Interviewer: The target is an archaeal lipoate--protein ligase, and the binder is a nanobody.

Target sequence: MMDLSKTKQGIHKSRGGLIRSFVTIENGIIKDITISGDFFLFPEEAIFKVSERLKGAPANREKLQKNIEETYRREKIQSPGTSPVDFTESIMKALEG

Starting nanobody: QVQLVESGGGMVQPGGSLRLSCAASGFTLRDYTNSWVRRAPGKGPEWVSTIRPDSDDTNYADSVKGRFTISRDNAKNTLYLQMNSLKPEDTALYYCAAKRSTYIRAHWGQGTQVTVSS

This is the structural model for those sequences.
């Protein structure tokens, strides 16, 4: 269960929808992350794969974006109006808050 | 029973206009982010336009900005897409969609075909 007292939230408006990231960081590493919002994703359940593969990733913009891009390739994700850059921005806003 | 039904598609010459409608039943469109998404032959889904629930803020893909207008009639629970100055590259199956952040799945219509050719 995510410890809400240590959870940071980032909010980013992509052109196709709002992205909310809830991130717990430990020693520069993503310990836990949940992503929600009113963006469109195909297949819709692949958002869970994005979250799972981000666990254990370095909390670094370039590495986060590459991680999400790889998940897009592996899961054949299509997200009209939203991109890995948008998810990365939402996460970075959580890290900067 | 949740349903979105698009209509208003058809064949039109380049430079022409069409107005697409998307009637919602079983839920209130205004409570959702509403979008138009299109799929051209042999291509993946392309986002066209979005109208947000609370603010009525709108956004458009660069390829349609200035030519297309999204709007919503809350009394009729209907989403619209006014398409002007149509081009052959606008040829696609146009879907309306409604998404709420508390749900993983969006509501989608069946799509309405728009064909722009001389």
């Amino acid at each position: 269960m995510m410890d809400l007292s240590k959870t940071k939230q980032g909010i980013h408006k992509s052109r196709g929808g709002l992205i909310r990231s809830f991130v717990t960081i430990e020693n520069g590493i993503i310990k836990d992350i949940t992503i929600s919002g009113d963006f469109f994703l195909f297949p819709e359940e692949a958002i869970f794969k994005v979250s799972e593969r981000l666990k254990g990733a370095p909390a670094n913009r370039e590495k986060l974006q590459k991680n999400i891009e790889e998940t897009y390739r592996r899961e054949k994700i299509q997200s009209p109006g939203t991109s890995p850059v948008d998810f990365t921005e939402s996460i970075m806003k959580a890290l900067e808050g | 029973q949740v349903q979105l039904v698009e209509s208003g598609g058809g064949m039109v010459q380049p430079g022409g206009s069409l107005r697409l409608s998307c009637a919602a039943s079983g839920f209130t469109l205004r409570d959702y982010t509403n979008s138009w998404v299109r799929r051209a032959p042999g291509k993946g889904p392309e986002w066209v336009s979005t109208i947000r629930p609370d603010s009525d803020d709108t956004n458009y893909a660069d390829s349609v900005k200035g030519r297309f207008t999204i709007s919503r009639d809350n009394a009729k629970n209907t989403l619209y897409l006014q398409m002007n100055s149509l081009k052959p590259e606008d040829t696609a199956l146009y879907y309306c969609a409604a998404k709420r952040s508390t749900y993983i799945r969006a509501h989608w219509g069946q799509g309405t075909q728009v064909t722009v050719s001389s």

How does the starting design sit?

Designer: The nanobody's CDR3 covers target residues G37, D38 and F40 and reaches the helix carrying E44 and F48. Its CDR2 lies by target K13 and R15, while framework residues P45, W47 and W108 rest against loops that include target F42 and P80. Numbering is sequential along each chain, not an antibody scheme. However plausible, the structures and binding effects described here are computed, not measured.

Interviewer: What happens with the nanobody mutations R105H and A106V?

Designer: Together they are predicted to weaken binding. In CDR3, H105 gives up arginine's salt bridge to target E45, and V106 still touches target F40 but loses the backbone hydrogen bond to E44. Either loss could be responsible.

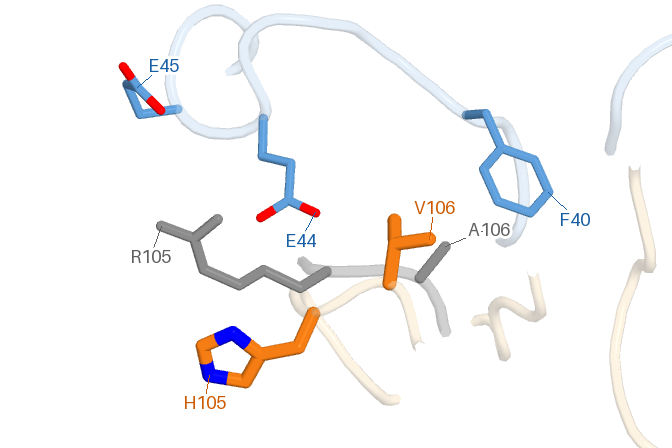
R105H and A106V near target F40, E44 and E45, with old side chains gray, new ones orange and target residues blue. Throughout, dashed lines are the polar contacts of just the one model drawn; the discussion ignores those that don't recur across predictions.

Interviewer: What about R52F, in CDR2?

Designer: It is predicted to strengthen binding greatly, and becomes the running best. Arginine forms a salt bridge with target D38 but sits near the like charge of K13. Phenylalanine lies against target K13 and G17, and binder T50 now meets target G16. Replacing repulsion with nonpolar contact probably outweighs the lost bridge.

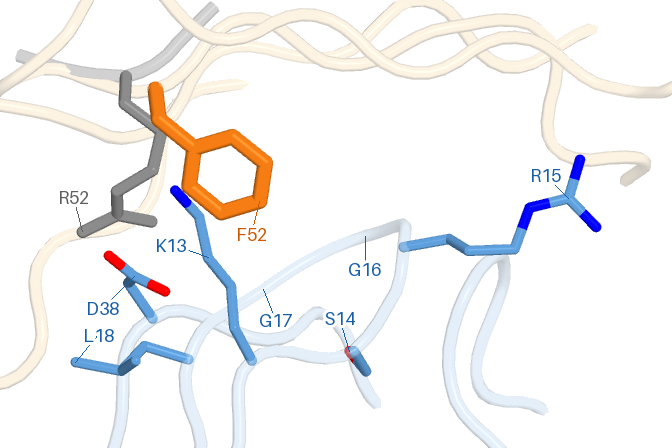
R52F beside target K13, G17 and D38.

Interviewer: And F52Y?

Designer: This is predicted to weaken binding sharply. Tyrosine keeps the ring's contacts and adds hydrogen bonds to the target backbone at S14 and G17, so the contacts don't explain the result.

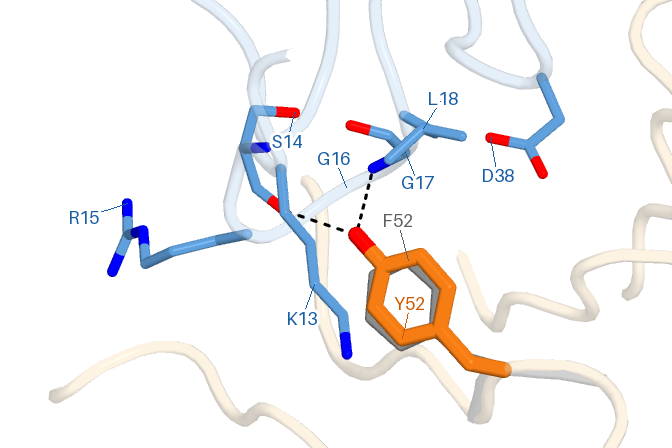
F52Y with target K13, S14 and G17.

Interviewer: How does T50V fare?

Designer: Much weaker binding is predicted. Threonine, in CDR2, rests on target G16, whereas the similarly sized valine only grazes that loop. Binder V37 and N59 also lose their packing against target P80 and R15, respectively. The hydroxyl may help seat this face.

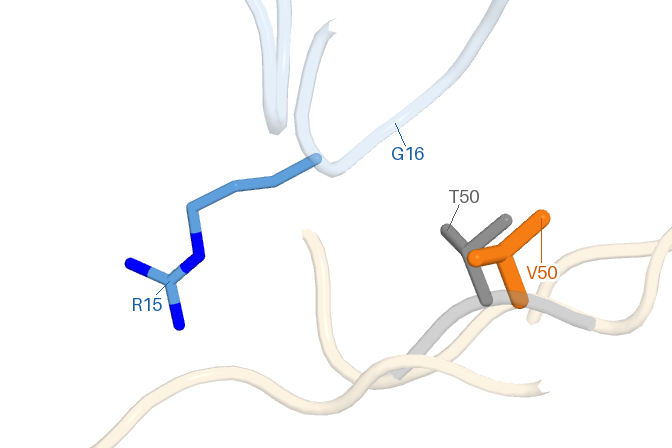
T50V next to target R15 and G16.

Interviewer: Suppose S35R comes with R105Q.

Designer: The pair is predicted to weaken binding. In CDR1, serine touches target F40, while arginine also reaches F39 and hydrogen-bonds to the backbone of G16 and D38. But Q105 loses the running best's salt bridges to target E44 and E45, and the pose shifts, with binder P45 leaving target Q78 and P80. Neither mutation can be blamed alone.

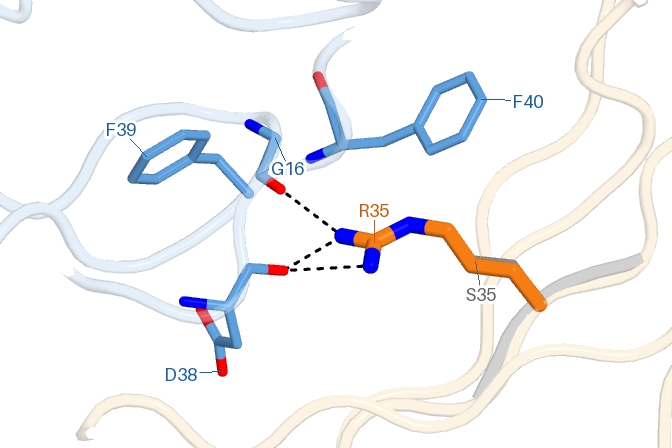
S35R near target G16, D38, F39 and F40, with the old binder laid onto the new pose.

Interviewer: What does F52E do?

Designer: It is predicted to weaken binding substantially. Glutamate forms a salt bridge with target K13, but binder D57 loses its own bridge to that lysine, and the ring's contacts disappear. The design seems to exchange one charge pair for another while sacrificing packing.

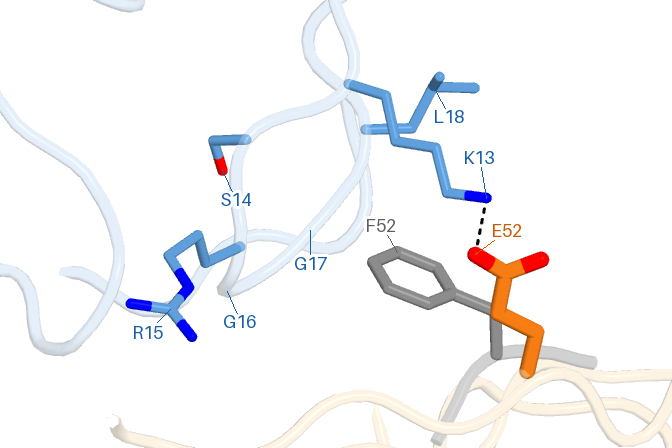
F52E beside target residues K13 through L18.

Interviewer: And R105K?

Designer: Predicted binding is essentially unchanged, so the running best keeps arginine. Lysine stays against target E44 without the salt bridges to E44 and E45. Perhaps a positive charge near these acids matters more than exact pairing.

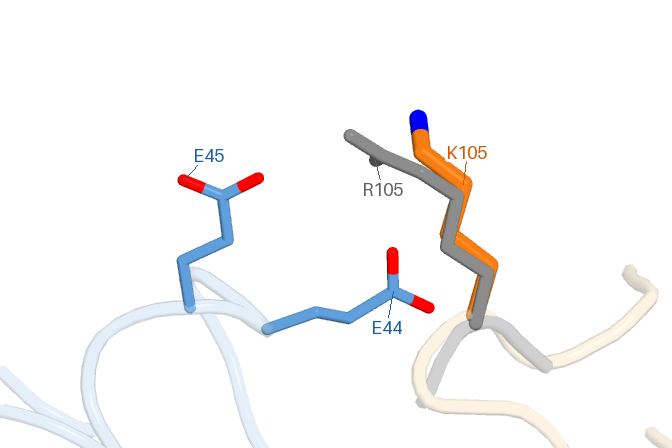
R105K with target E44 and E45.

Interviewer: What comes of K99V, in CDR3?

Designer: This variant is predicted to weaken binding. Valine keeps contact with target D38 and F40 and adds F39, but cannot make lysine's hydrogen bond to the G37 backbone. Binder T102 and Y103 gain contacts while I104 leaves target E44 and F48, apparently a poor trade.

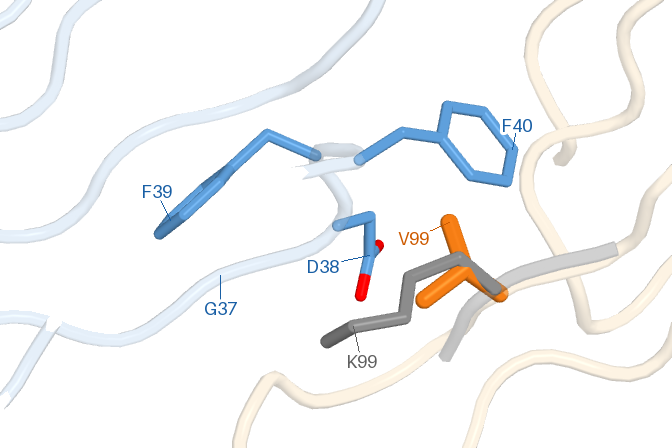
K99V among target G37, D38, F39 and F40.

Interviewer: How about T50I with I104L?

Designer: They are predicted to weaken binding considerably. I50 still meets target G16, though binder N59 loses its hydrogen bond to the target's R15 backbone. In CDR3, I104 spans target E44, E45, I47 and F48, whereas leucine reaches only F48. Isoleucine's shape may suit that helix better, but either mutation could carry the cost.

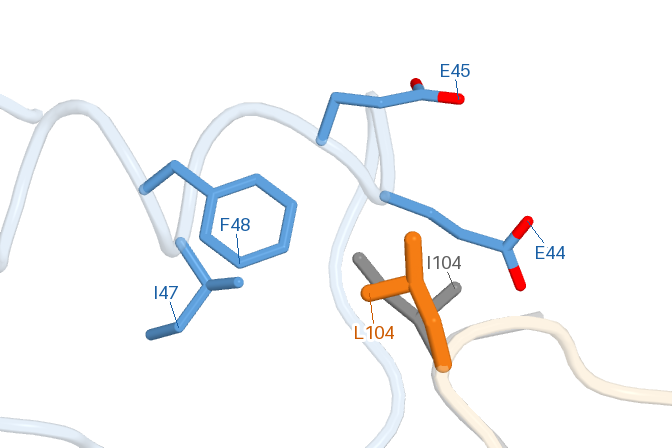
I104L by target E44, E45, I47 and F48.

Interviewer: What is the outcome for R105I?

Designer: A large weakening of binding is predicted. Isoleucine touches target E44 but cannot form salt bridges, and binder T50, S101 and I104 lose contacts too. Given lysine's result, the missing charge is a likely cause, perhaps compounded by branching near the backbone.

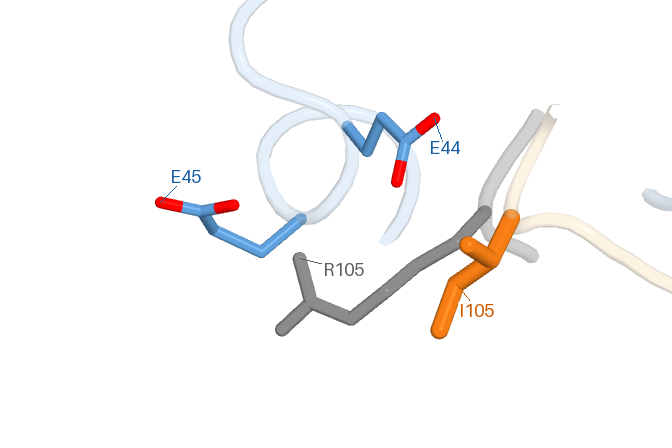
R105I near target E44 and E45.

Interviewer: And R100T together with I104V?

Designer: That combination is predicted to weaken binding greatly. R100 only brushes target G37 and D38, and threonine makes no lasting contact. The shorter V104 loses isoleucine's whole hold on the target helix, which looks the likelier cause, although it isn't isolated.

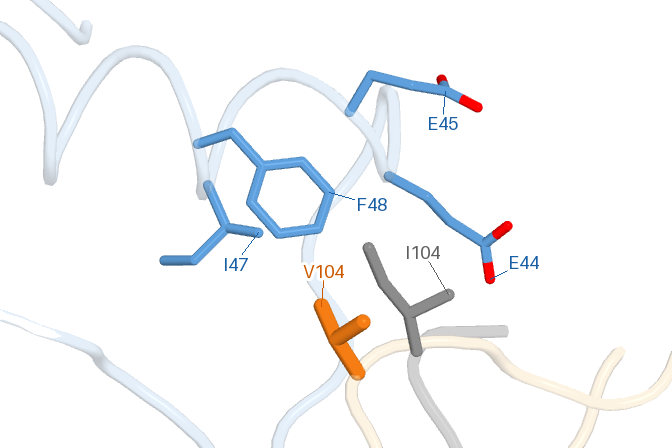
I104V with target E44, E45, I47 and F48.

Interviewer: What about R105L?

Designer: It is predicted to weaken binding, though less than isoleucine. Leucine also keeps contact with target E44 and loses the salt bridges. Binder K99 now pairs with E44 instead of bonding to target G37, which may partly compensate.

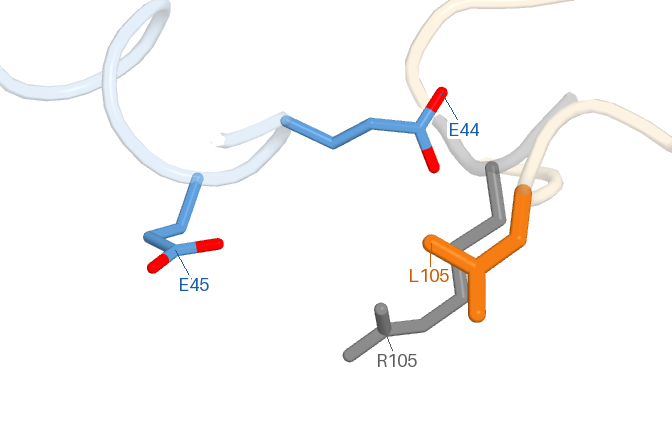
R105L beside target E44 and E45.

Interviewer: How does D57E, in CDR2, compare?

Designer: It leaves predicted binding about the same and isn't carried forward. Both acids form a salt bridge with target K13, and the longer glutamate's extra contact with that lysine seems to add little.

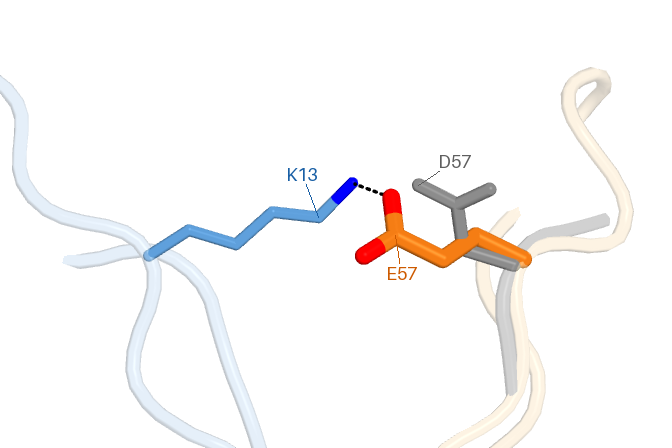
D57E next to target K13.

Interviewer: What if T50V is combined with S55G?

Designer: Binding is predicted to weaken markedly. Valine again loosens the contact with target G16, while glycine removes serine's faint touch on target K13. T50V alone has a large effect, so this says little about S55G.

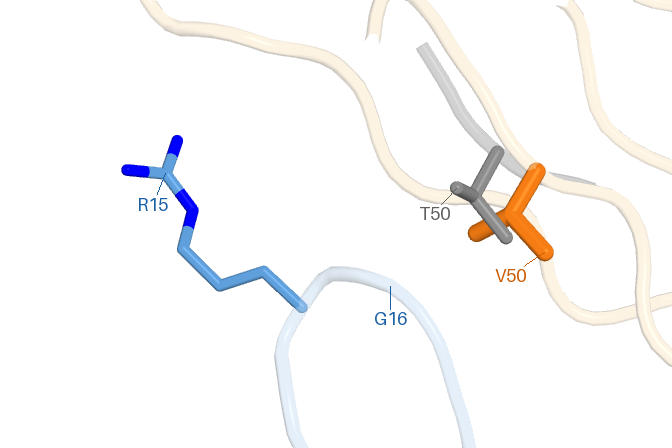
T50V by target R15 and G16.

Interviewer: And S35G with N59F?

Designer: These are predicted to weaken binding. Glycine gives up most of serine's contact with target F40. In CDR2, F59 still leans on target R15 but lacks asparagine's hydrogen bond to its backbone. Binder T50 bonds there instead and leaves target G16. The mutations' effects can't be separated.

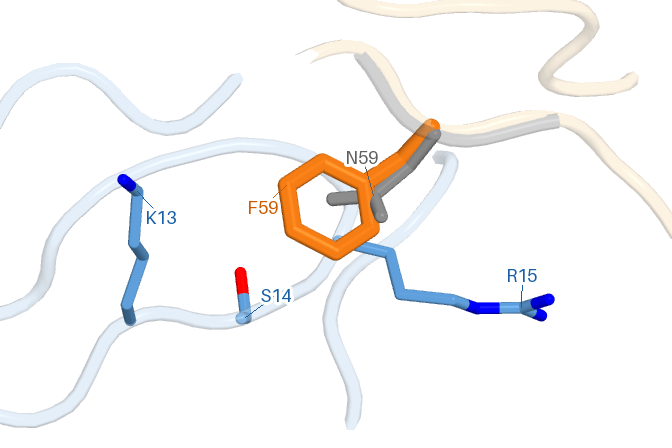
N59F near target K13, S14 and R15.

Interviewer: What does A106S do?

Designer: It is predicted to strengthen binding, and joins R52F in the running best. Serine keeps alanine's contact with target F40 and its backbone hydrogen bond to E44, then adds a side-chain hydrogen bond to E44. The small hydroxyl probably reaches the acid without disturbing the fit.

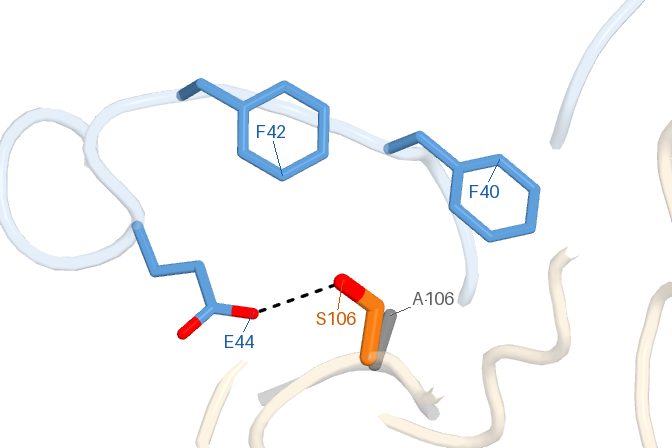
A106S with target F40, F42 and E44.

Interviewer: How about P53A with S101E?

Designer: The pair is predicted to strengthen binding, and both enter the running best. Position 53, in CDR2, hardly reaches target D38 either way. In CDR3, S101 only skims target G37 and D38, whereas glutamate forms a salt bridge with R20, hydrogen-bonds to S36 and lies along S36 and G37. That suggests S101E contributes more, but no variant isolates it.

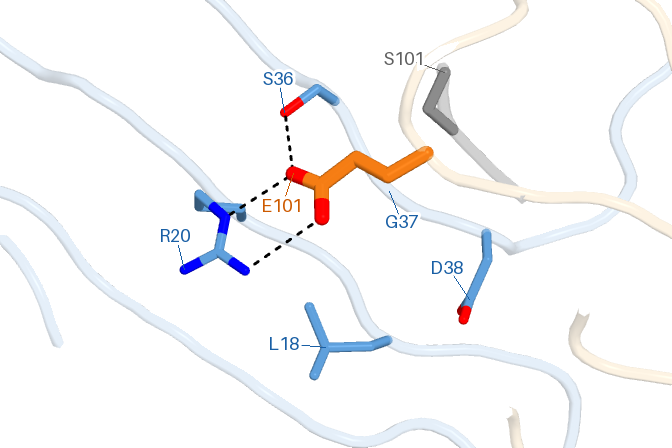
S101E among target R20, S36, G37 and D38.

Interviewer: And S35D with R105Q?

Designer: This variant is predicted to weaken binding severely. Aspartate still touches target F40, placing a charge beside a nonpolar ring, and Q105 loses steady contact with the target, salt bridges included. Binder K99 and E101 also lose their hydrogen bonds to target G37 and S36. Both mutations may contribute.

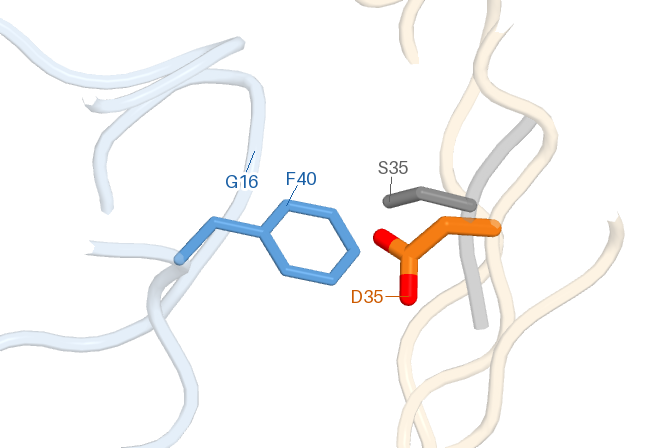
S35D beside target G16 and F40.

Interviewer: Which design comes out best overall?

Designer: The one carrying R52F, P53A, S101E and A106S, which is predicted to bind far more strongly than the start, with a confidently modelled interface.

Its sequence: QVQLVESGGGMVQPGGSLRLSCAASGFTLRDYTNSWVRRAPGKGPEWVSTIFADSDDTNYADSVKGRFTISRDNAKNTLYLQMNSLKPEDTALYYCAAKRETYIRSHWGQGTQVTVSS

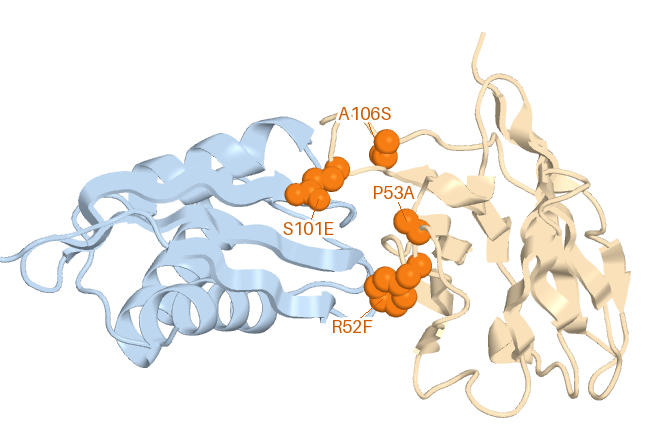
The whole final complex, target pale blue and binder pale orange, with the side chains changed by R52F, P53A, S101E and A106S as orange spheres.

Interviewer: So what does this target want from a binder?

Designer: Along target K13 to G17, the predictions favor phenylalanine at binder position 52, threonine at 50 and either acid at 57, with N59 bonding to the backbone and W47 alongside. Around target F40, they favor keeping the binder's small S35 and A97, aromatic W108, and K99 with its bond to target G37.

At the target's acidic helix, the favored binder residues are a small hydrogen-bond donor at 106, a positive charge at 105 and probably isoleucine at 104. Glutamate at 101 appears to suit target R20, although the evidence for positions 35, 59, 101 and 104 comes only from paired mutations.

The predictions argue against arginine, glutamate or tyrosine at 52, valine at 50 or 99, and leucine or isoleucine at 105. Less certainly, they also disfavor a charge at 35 and a shorter or differently branched side chain at 104.